# Substitutions in an antibody Fv against a plasmid stabilization protein

The target is a plasmid stabilization protein from the Telluria group.

Target sequence: MRYKVRLADTARADIAELVAYVRQSFGEQAAHTTFKQLQAKFKLLHANPDLGAPLPQLQMLMVTQYRSYVIAPHTRFIYEIEENEKTIFMHLVYGARQDFESVCFSRLARAK

Starting Fv, numbered sequentially along each chain: VH: QVQLQESGPGLVAPSQSLSITCTVSGFSLRDNGVNWVRQPPGKGLEWLGMIYLNGLIYYNSALKSRLSISKDNSKSQVFLKMNSLHTDDTARYYCARLRDEDSVYWGQGTTLTVSS VL: DIVLTQSPASLSASVGETVTITCRASGNIDDFLAWYQQKQGKSPQLLVYYADDLKDGVPSRFSGSGSGTQYSLKINSLQPDDFGSYYCQHQDILGITFGGGTKLEIK

Modelled complex:
């Protein structure tokens, strides 16, 4: 059974920023390639919602519903699975140049 | 009760500039992006551009040199400006919240006629 | 930029018939393809997203299919309310493109 993948608007904006950075730094072809690679990673989650692993930093705080899915070197999707609706909710995209714990806590705490 | 409503000048002379305002309700521009789409009479839909919740803007590449999108989050308004108007710019102009899946909302559109 | 080529541009059919509209992309769009219906004087309405997922409330006689660069919308057992224009749409993070449209008219 295939899960639907929904992105929070903050996750959409994170991806747009990443692609804009690649375009500005490496040109339009590199940005297009980056975006296609991200799309391919989304497609894998449709059939395999458990590909991401639990977040150890949040598990230590007894927060166990979130998963991390590596989509490129130093880039991760943070998501949760809603089993009743067969839906994956993408909350944010974390990059290597960000403080992982700070971004995780501020955005996930706001999402509740 | 998500709602978007376009407001524009209706009639504009060639070579002048257009400004259209999209006023939104039922959602926040701090949390949602907005797209602009136009439709010439009897013709198909043409995407013009979008502004993301974080202010990042993407334009239709063919029209980019004449377009400007901006917003005011506190007024719940998104703005489309188009310079150097031609008669070919005559169309109905829509703003829309377009997401993947079933979260799609369109305004009613406003007609722009470019005529001398 | 992705270009969507939609065919046919117009189509005449009778109530009860089955019709198929096609959409070809200039490059692989990985099922990020939607179908919209637009009735005269109205804003577009979403029918199908992600190539084959039916929007809640859309009758099951509508179905989407395809992959890669070739996609189709099929309407079984046409009803009077199904006449109007249909558009395919590709959406990615960088922007949106629409097909040229198909006008479905009563024969």
């Amino acid at each position: 059974m295939r899960y639907k993948v929904r992105l929070a608007d903050t996750a959409r904006a994170d991806i747009a920023e990443l692609v804009a950075y690649v375009r500005q730094s490496f040109g339009e072809q590199a940005a297009h390639t980056t975006f296609k690679q991200l799309q391919a990673k989304f497609k894998l989650l449709h059939a395999n919602p458990d590909l991401g692993a639990p977040l150890p930093q949040l598990q230590m705080l007894m927060v166990t519903q979130y998963r991390s899915y590596v989509i490129a070197p130093h880039t991760r999707f943070i998501y949760e699975i809603e089993e009743n609706e067969k839906t994956i909710f993408m909350h944010l995209v974390y990059g290597a140049r960000q403080d992982f714990e700070s971004v995780c806590f501020s955005r996930l705490a706001r999402a509740k | 009760q998500v709602q978007l409503q376009e407001s524009g000048p209706g009639l504009v002379a060639p070579s002048q500039s257009l400004s259209i305002t999209c006023t939104v309700s039922g959602f926040s521009l701090r949390d949602n992006g907005v797209n602009w789409v136009r439709q010439p009479p009897g013709k198909g839909l043409e995407w013009l551009g979008m502004i993301y919740l974080n202010g990042l803007i993407y334009y239709n590449s063919a029209l980019k040199s004449r377009l400007s999108i901006s917003k005011d989050n506190s007024k719940s308004q998104v703005f489309l400006k188009m310079n150097s108007l031609h008669t070919d710019d005559t169309a109905r102009y829509y703003c829309a919240r377009l997401r993947d899946e079933d979260s799609v909302y369109w305004g009613q559109g406003t007609t722009l006629t470019v005529s001398s | 930029d992705i270009v969507l080529t939609q065919s046919p541009a117009s189509l005449s059919a009778s109530v009860g018939e089955t019709v198929t509209i096609t959409c070809r992309a200039s490059g692989n769009i990985d099922d990020f393809l939607a179908w919209y219906q637009q009735k005269q004087g109205k804003s577009p309405q979403l029918l199908v997203y992600y190539a084959d997922d039916l929007k809640d409330g859309v009758p099951s006689r509508f179905s989407g299919s395809g992959s890669g660069t070739q996609y189709s919308l099929k309407i079984n057992s046409l009803q009077p309310d199904d006449f109007g224009s249909y558009y395919c749409q590709h959406q990615d993070i960088l922007g949106i493109t629409f097909g040229g449209g198909t006008k479905l008219e009563i024969k």

All structures and binding effects described here are computed, not measured.

## Mutant 1

Provided heavy-chain Tyr52→Ile + light-chain Tyr50→Ala + light-chain Ile93→Asn are present, the binder's hold on the target is predicted to loosen. In the starting design, Tyr52 of CDR-H2 lies against target Arg12, Ala13 and Ala16, Tyr50 of CDR-L2 grazes target His46, and Ile93 of CDR-L3 meets target Ile15, Ala16 and Phe35.

The mutant cannot be placed reliably on the target. Lost nonpolar packing is a plausible cause, but no single substitution can be blamed. The starting design remains the current lead.

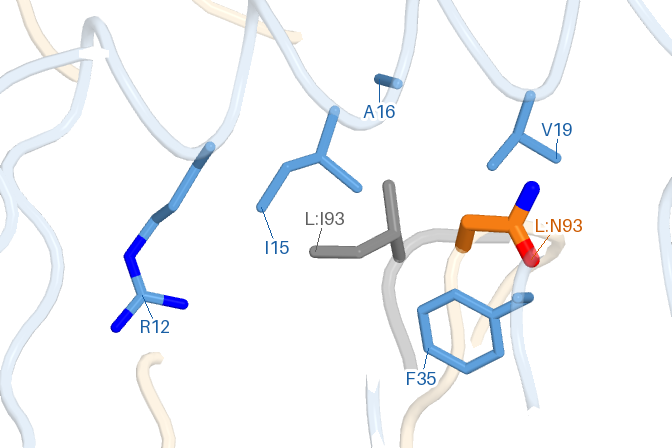
Light-chain Ile93→Asn is overlaid on the earlier pose near target Ile15, Ala16 and Phe35, with the old side chain gray, the new one orange and target residues blue. Each close-up shows one of several predicted models, with close polar atoms joined by dashes; the text counts only contacts that most of the models share.

## Mutant 2

Light-chain Asp92→Ser is classified as affinity-neutral in the prediction. This CDR-L3 aspartate rests against target Phe35, which the smaller serine only brushes. A carboxylate is an indifferent partner for a nonpolar ring, so the contact probably contributes little. The current lead is unchanged.

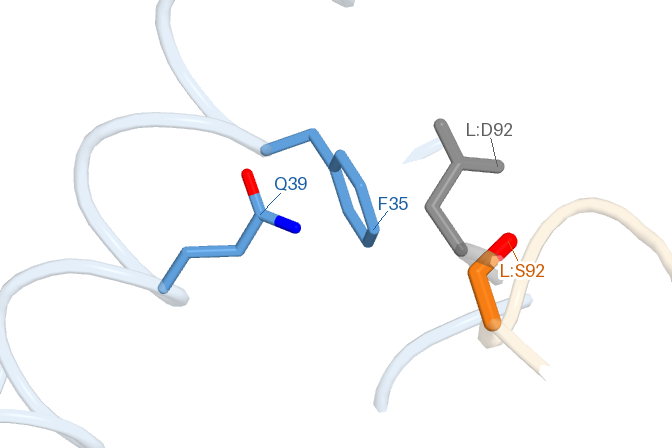
Light-chain Asp92→Ser is shown with target Phe35 and Gln39.

## Mutant 3

With heavy-chain Tyr52→Gln, the binder is expected to bind less tightly. The tyrosine covers a helical patch formed by target Arg12, Ala13 and Ala16, while the glutamine mutant has no dependable bound arrangement. Alanines leave a fairly flat, nonpolar surface, which likely suits a broad ring better than a flexible amide. Tyr52 stays.

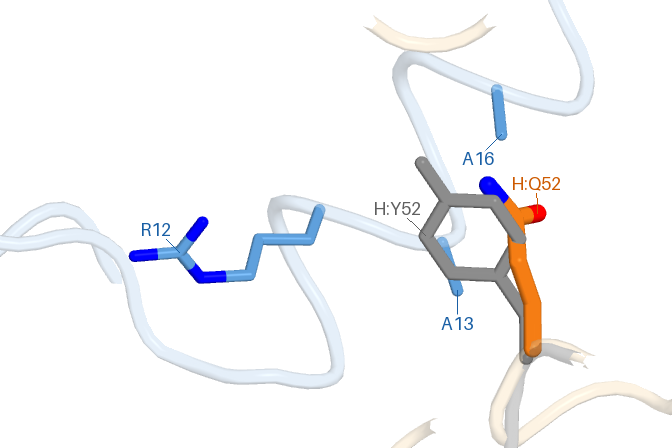
Heavy-chain Tyr52→Gln is overlaid on the earlier pose beside target Arg12, Ala13 and Ala16.

## Mutant 4

The binder bearing heavy-chain Tyr58→Arg is predicted to underperform the current lead. This CDR-H2 tyrosine touches target Ala16 and hydrogen-bonds to its backbone. The mutant's placement is too uncertain to assign new contacts, but one possible cost is a positive charge near target Arg23. The substitution is dropped.

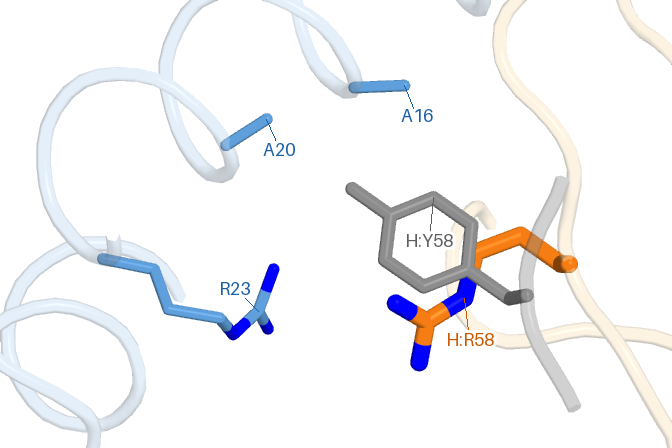
Heavy-chain Tyr58→Arg is shown with target Ala16, Ala20 and Arg23.

## Mutant 5

Provided heavy-chain Tyr52→Asn is present, the binder's hold is expected to loosen. The ring that covers target Arg12, Ala13 and Ala16 gives way to a short amide, and again no trustworthy complex emerges. Alongside glutamine, this suggests that hydrogen-bonding ability cannot stand in for the ring's packing surface. The current lead keeps its tyrosine.

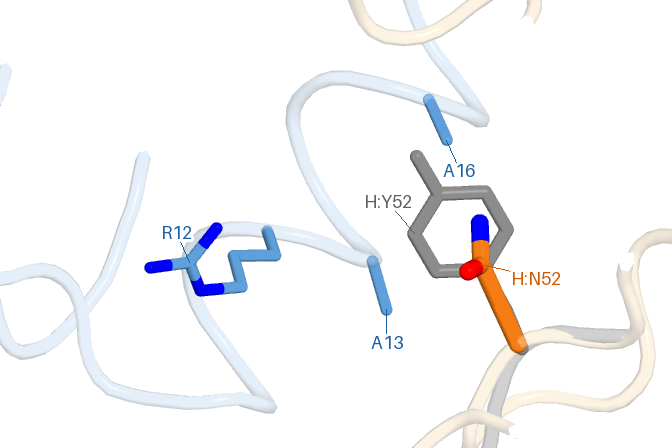
Heavy-chain Tyr52→Asn is overlaid on the earlier pose beside target Arg12, Ala13 and Ala16.

## Mutant 6

For heavy-chain Gly33→Asn + light-chain Asp31→Trp, the computed classification is affinity-enhancing. Neither original residue touches the target consistently. Now Asn33 in CDR-H1 sits against target Asp9 and hydrogen-bonds to it through the binder's backbone, while Trp31 in CDR-L1 lies against target Arg2, the kind of cation an indole ring often favors.

Elsewhere, heavy-chain Asp31 gains a salt bridge to target Arg110, and light-chain Tyr49 meets target Arg6. The substitutions cannot be credited separately, and both enter the current lead.

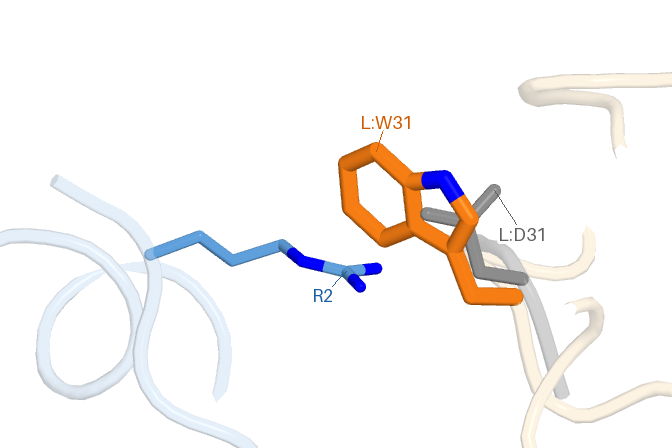
Light-chain Asp31→Trp is shown with target Arg2, the previous binder overlaid on the new pose.

## Mutant 7

With heavy-chain Leu53→Asn, the binder is expected to bind far less tightly. This CDR-H2 leucine nestles against target Asp9, Thr10 and Ala13, whereas the mutant cannot be positioned with confidence. Asparagine is broadly similar in shape but costs more to pull out of water, so the position probably depends on nonpolar character. Leu53 is retained.

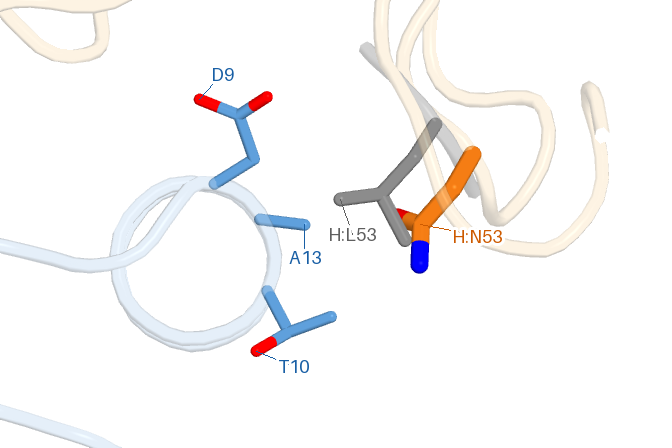
Heavy-chain Leu53→Asn is shown with target Asp9, Thr10 and Ala13.

## Mutant 8

The binder bearing heavy-chain Leu56→His is predicted to outperform the current lead. Both residues contact target Ala16 and Glu17 from CDR-H2, so local contacts do not explain the gain.

Further away, heavy-chain Asn33 gains a hydrogen bond to the backbone of target Asp9, heavy-chain Glu101 forms a salt bridge with target Arg6, and the backbone of light-chain Asn28 bonds to target Lys43. Heavy-chain Tyr58 lets go of target Ala16, as light-chain Tyr49 does of target Arg6. The binder may be settling differently, and His56 is carried forward.

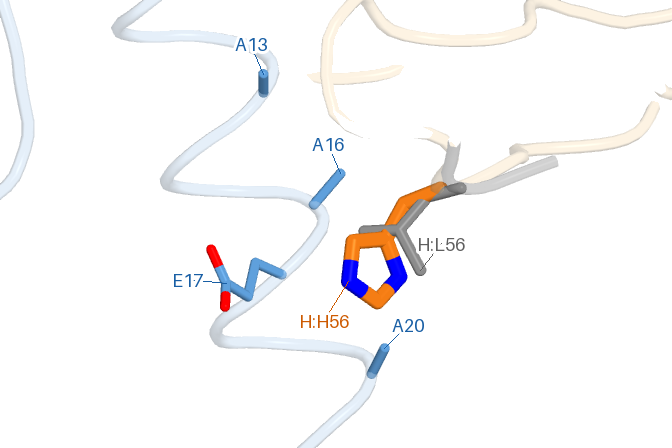
Heavy-chain Leu56→His is shown with target Ala13, Ala16, Glu17 and Ala20.

## Mutant 9

Provided heavy-chain Glu101→Asp + light-chain Phe32→Asn + light-chain Gln91→Leu are present, the binder's hold is predicted to tighten. In CDR-H3, the shorter Asp101 gives up a salt bridge and only skims target Arg6. In CDR-L1, Asn32 trades the phenylalanine's contact with target Val5 and Phe42 for a faint touch on target Arg12. Leu91 in CDR-L3 lies against that arginine, as the glutamine does.

Heavy-chain Asp100 now meets target Arg6, and light-chain Asp30 pairs with target Arg2 and touches target His46. Light-chain Trp31 leaves that histidine, and light-chain Tyr50 loses target Arg2 and a hydrogen bond to the backbone of target Tyr3. This mixed exchange offers no clear explanation. All three substitutions join the current lead.

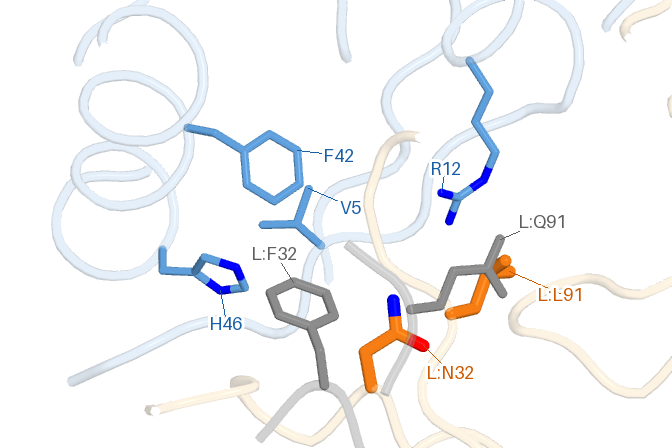
Light-chain Phe32→Asn + Gln91→Leu are shown with target Val5, Arg12, Phe42 and His46.

## Mutant 10

Heavy-chain Arg99→Tyr + heavy-chain Asp100→Glu is classified as strongly affinity-reducing in the prediction. In CDR-H3, Arg99 forms a salt bridge with target Asp9; tyrosine touches and hydrogen-bonds to that aspartate but cannot balance its charge. Glu100 keeps the bridge to target Arg12 and the bond to the backbone of target Leu7, yet no longer leans on target Arg6.

Light-chain Asp30 loses its bridge to target Lys43, and light-chain Trp31 and Tyr50 lose contacts with target Lys4. New packing, of heavy-chain Asp101 on target Arg6 and light-chain Leu94 on target Val19, apparently cannot compensate. The lost charge pair at target Asp9 is a plausible but unisolated cause. Neither substitution is kept.

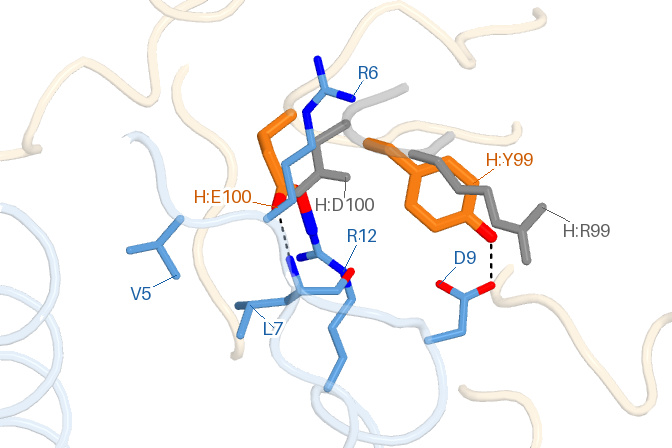
Heavy-chain Arg99→Tyr + Asp100→Glu are shown with target Arg6, Leu7, Asp9 and Arg12.

## Mutant 11

With heavy-chain Asp100→Ser, the binder is expected to bind less tightly. The aspartate engages target Arg6, Arg12 and the Leu7 backbone, while serine makes no lasting contact, probably for lack of charge and reach. Salt bridges from heavy-chain Arg99 to target Asp9 and from light-chain Asp30 to target Lys43 also disappear. Asp100 stays.

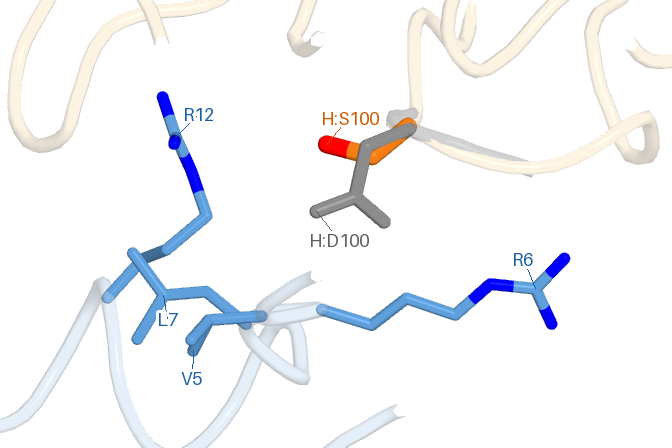
Heavy-chain Asp100→Ser is shown with target Val5, Arg6, Leu7 and Arg12.

## Mutant 12

The binder bearing heavy-chain Tyr58→Ser is predicted to outperform the current lead. By this stage the tyrosine has no consistent target contact, and neither does serine, so any benefit seems indirect. Heavy-chain Asp101 gains packing against target Arg6, and light-chain Leu94 against target Val19. Serine may let neighboring loops settle by removing bulk without adding the charge that arginine brings. Ser58 enters the current lead.

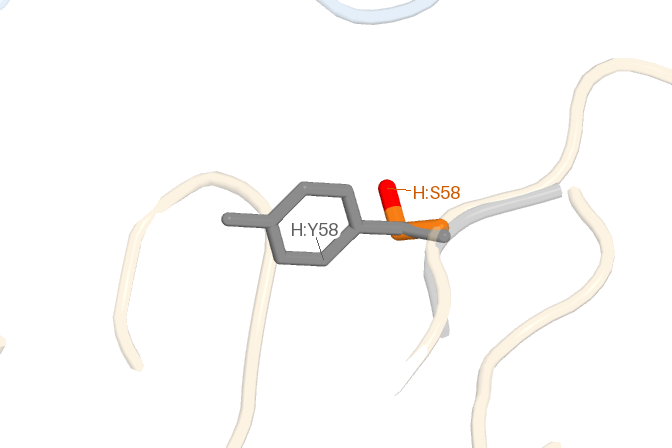
Heavy-chain Tyr58→Ser is shown with no target residue near enough to draw.

## Mutant 13

Provided heavy-chain Asp100→Glu is present, the binder's hold is predicted to stay about the same. Glutamate loses the salt bridge to target Arg6 but still lies against it, and preserves the links to target Arg12 and the Leu7 backbone. Either acid seems to serve. This points toward Arg99→Tyr as the trouble in mutant 10, although the backgrounds differ at heavy-chain position 58. The current lead keeps Asp100.

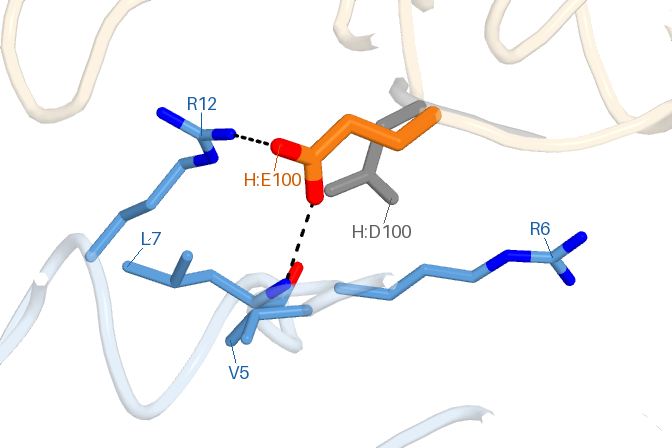
Heavy-chain Asp100→Glu is shown with target Val5, Arg6, Leu7 and Arg12.

## Mutant 14

For light-chain Ile93→Leu, the computed classification is affinity-neutral. Both isomers fit against a mostly hydrophobic patch of target Leu7, Ile15, Phe35, Gln39 and Phe42, although the backbone of Leu93 no longer hydrogen-bonds to target Arg12. Nonpolar bulk appears to matter more than where the side chain branches. Ile93 remains.

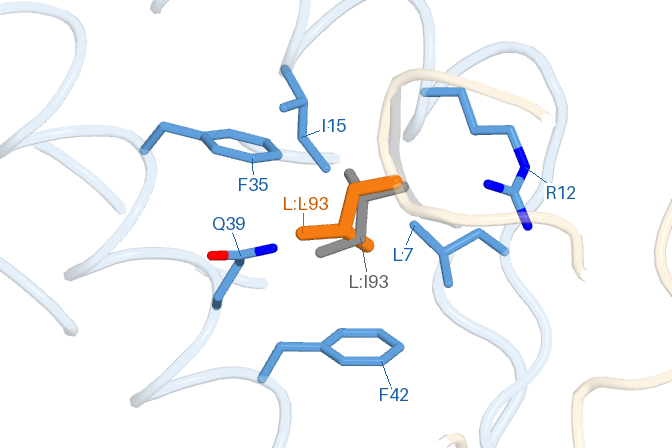
Light-chain Ile93→Leu is shown with target Leu7, Arg12, Ile15, Phe35, Gln39 and Phe42.

## Mutant 15

With heavy-chain His56→Ile, the binder is expected to bind about as tightly. Isoleucine keeps contact with target Ala16 and Glu17 and also reaches Ala20. Target Arg6 exchanges its salt bridges with heavy-chain Asp100 and Asp101 for a bridge to light-chain Asp53. Histidine's polarity therefore seems dispensable here, but the current lead retains His56.

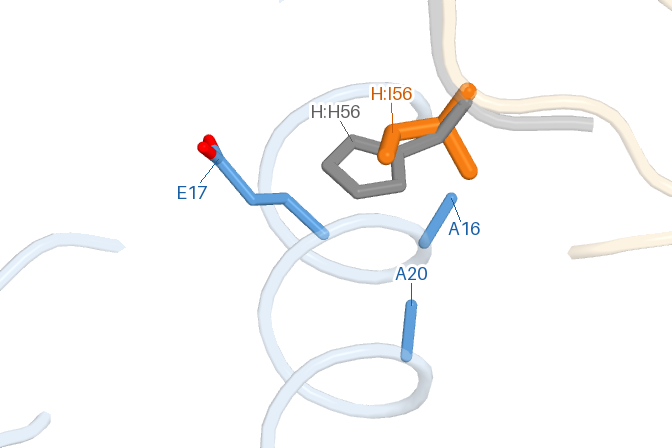
Heavy-chain His56→Ile is shown with target Ala16, Glu17 and Ala20.

## Mutant 16

The binder bearing heavy-chain Asn54→Asp + light-chain Ile93→Ser is predicted to fall far short of the current lead. Asn54 in CDR-H2 touches target Ala13 and hydrogen-bonds to its backbone, while Ile93 covers the hydrophobic patch around target Ile15 and Phe35. The mutant yields no reliable complex. Aspartate cannot donate a hydrogen bond as the amide can, and serine offers little nonpolar surface, so either or both could be responsible. Neither is kept.

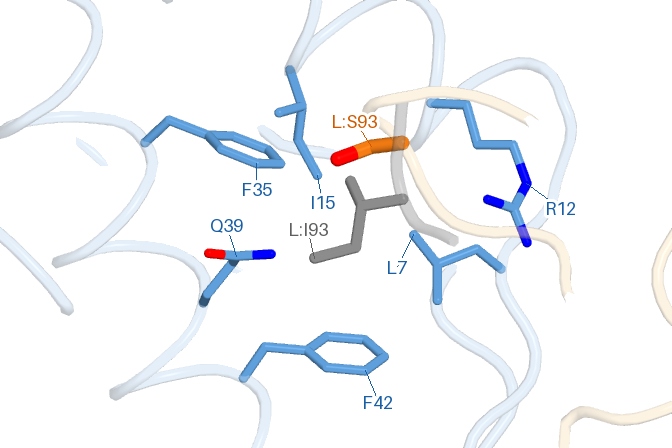
Light-chain Ile93→Ser is overlaid on the earlier pose near target Leu7, Ile15, Phe35 and Phe42.

## The final design and what the target wants

The best design is mutant 12, whose predicted binding is far better than that of the starting Fv and whose interface is modelled with confidence. It carries heavy-chain Gly33→Asn + Leu56→His + Tyr58→Ser + Glu101→Asp and light-chain Asp31→Trp + Phe32→Asn + Gln91→Leu.

Final Fv: VH: QVQLQESGPGLVAPSQSLSITCTVSGFSLRDNNVNWVRQPPGKGLEWLGMIYLNGHISYNSALKSRLSISKDNSKSQVFLKMNSLHTDDTARYYCARLRDDDSVYWGQGTTLTVSS VL: DIVLTQSPASLSASVGETVTITCRASGNIDWNLAWYQQKQGKSPQLLVYYADDLKDGVPSRFSGSGSGTQYSLKINSLQPDDFGSYYCQHLDILGITFGGGTKLEIK

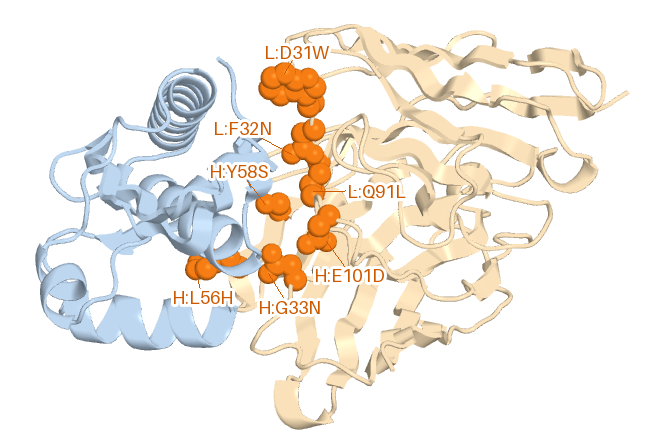
The whole final complex has the target in pale blue and the binder in pale orange, with side chains that differ from the start as orange spheres.

The predictions favor nonpolar cover for the target helix around Ala13 and Ala16: an aromatic ring at heavy-chain 52 and leucine at 53, with histidine or isoleucine at 56. The patch around target Ile15 and Phe35 suits isoleucine or leucine at light-chain 93. Heavy-chain 58 does best as a small serine.

They also favor complementary charges, most clearly an acid at heavy-chain 100 facing target Arg12, and probably heavy-chain Arg99 facing target Asp9. In the final model, heavy-chain Asp101 pairs with target Arg6, light-chain Asp30 with target Arg2 and Lys43, and light-chain Asp52 and Asp53 with target Lys4. Support for heavy-chain Asn33, Asn54 and Asp101 and for light-chain Trp31, Asn32 and Leu91 comes only from combined substitutions.

The predictions disfavor amides at heavy-chain 52, asparagine at 53, arginine at 58 and serine at 100. Small polar residues at light-chain 93 also look unfavorable, though they appear only alongside other substitutions.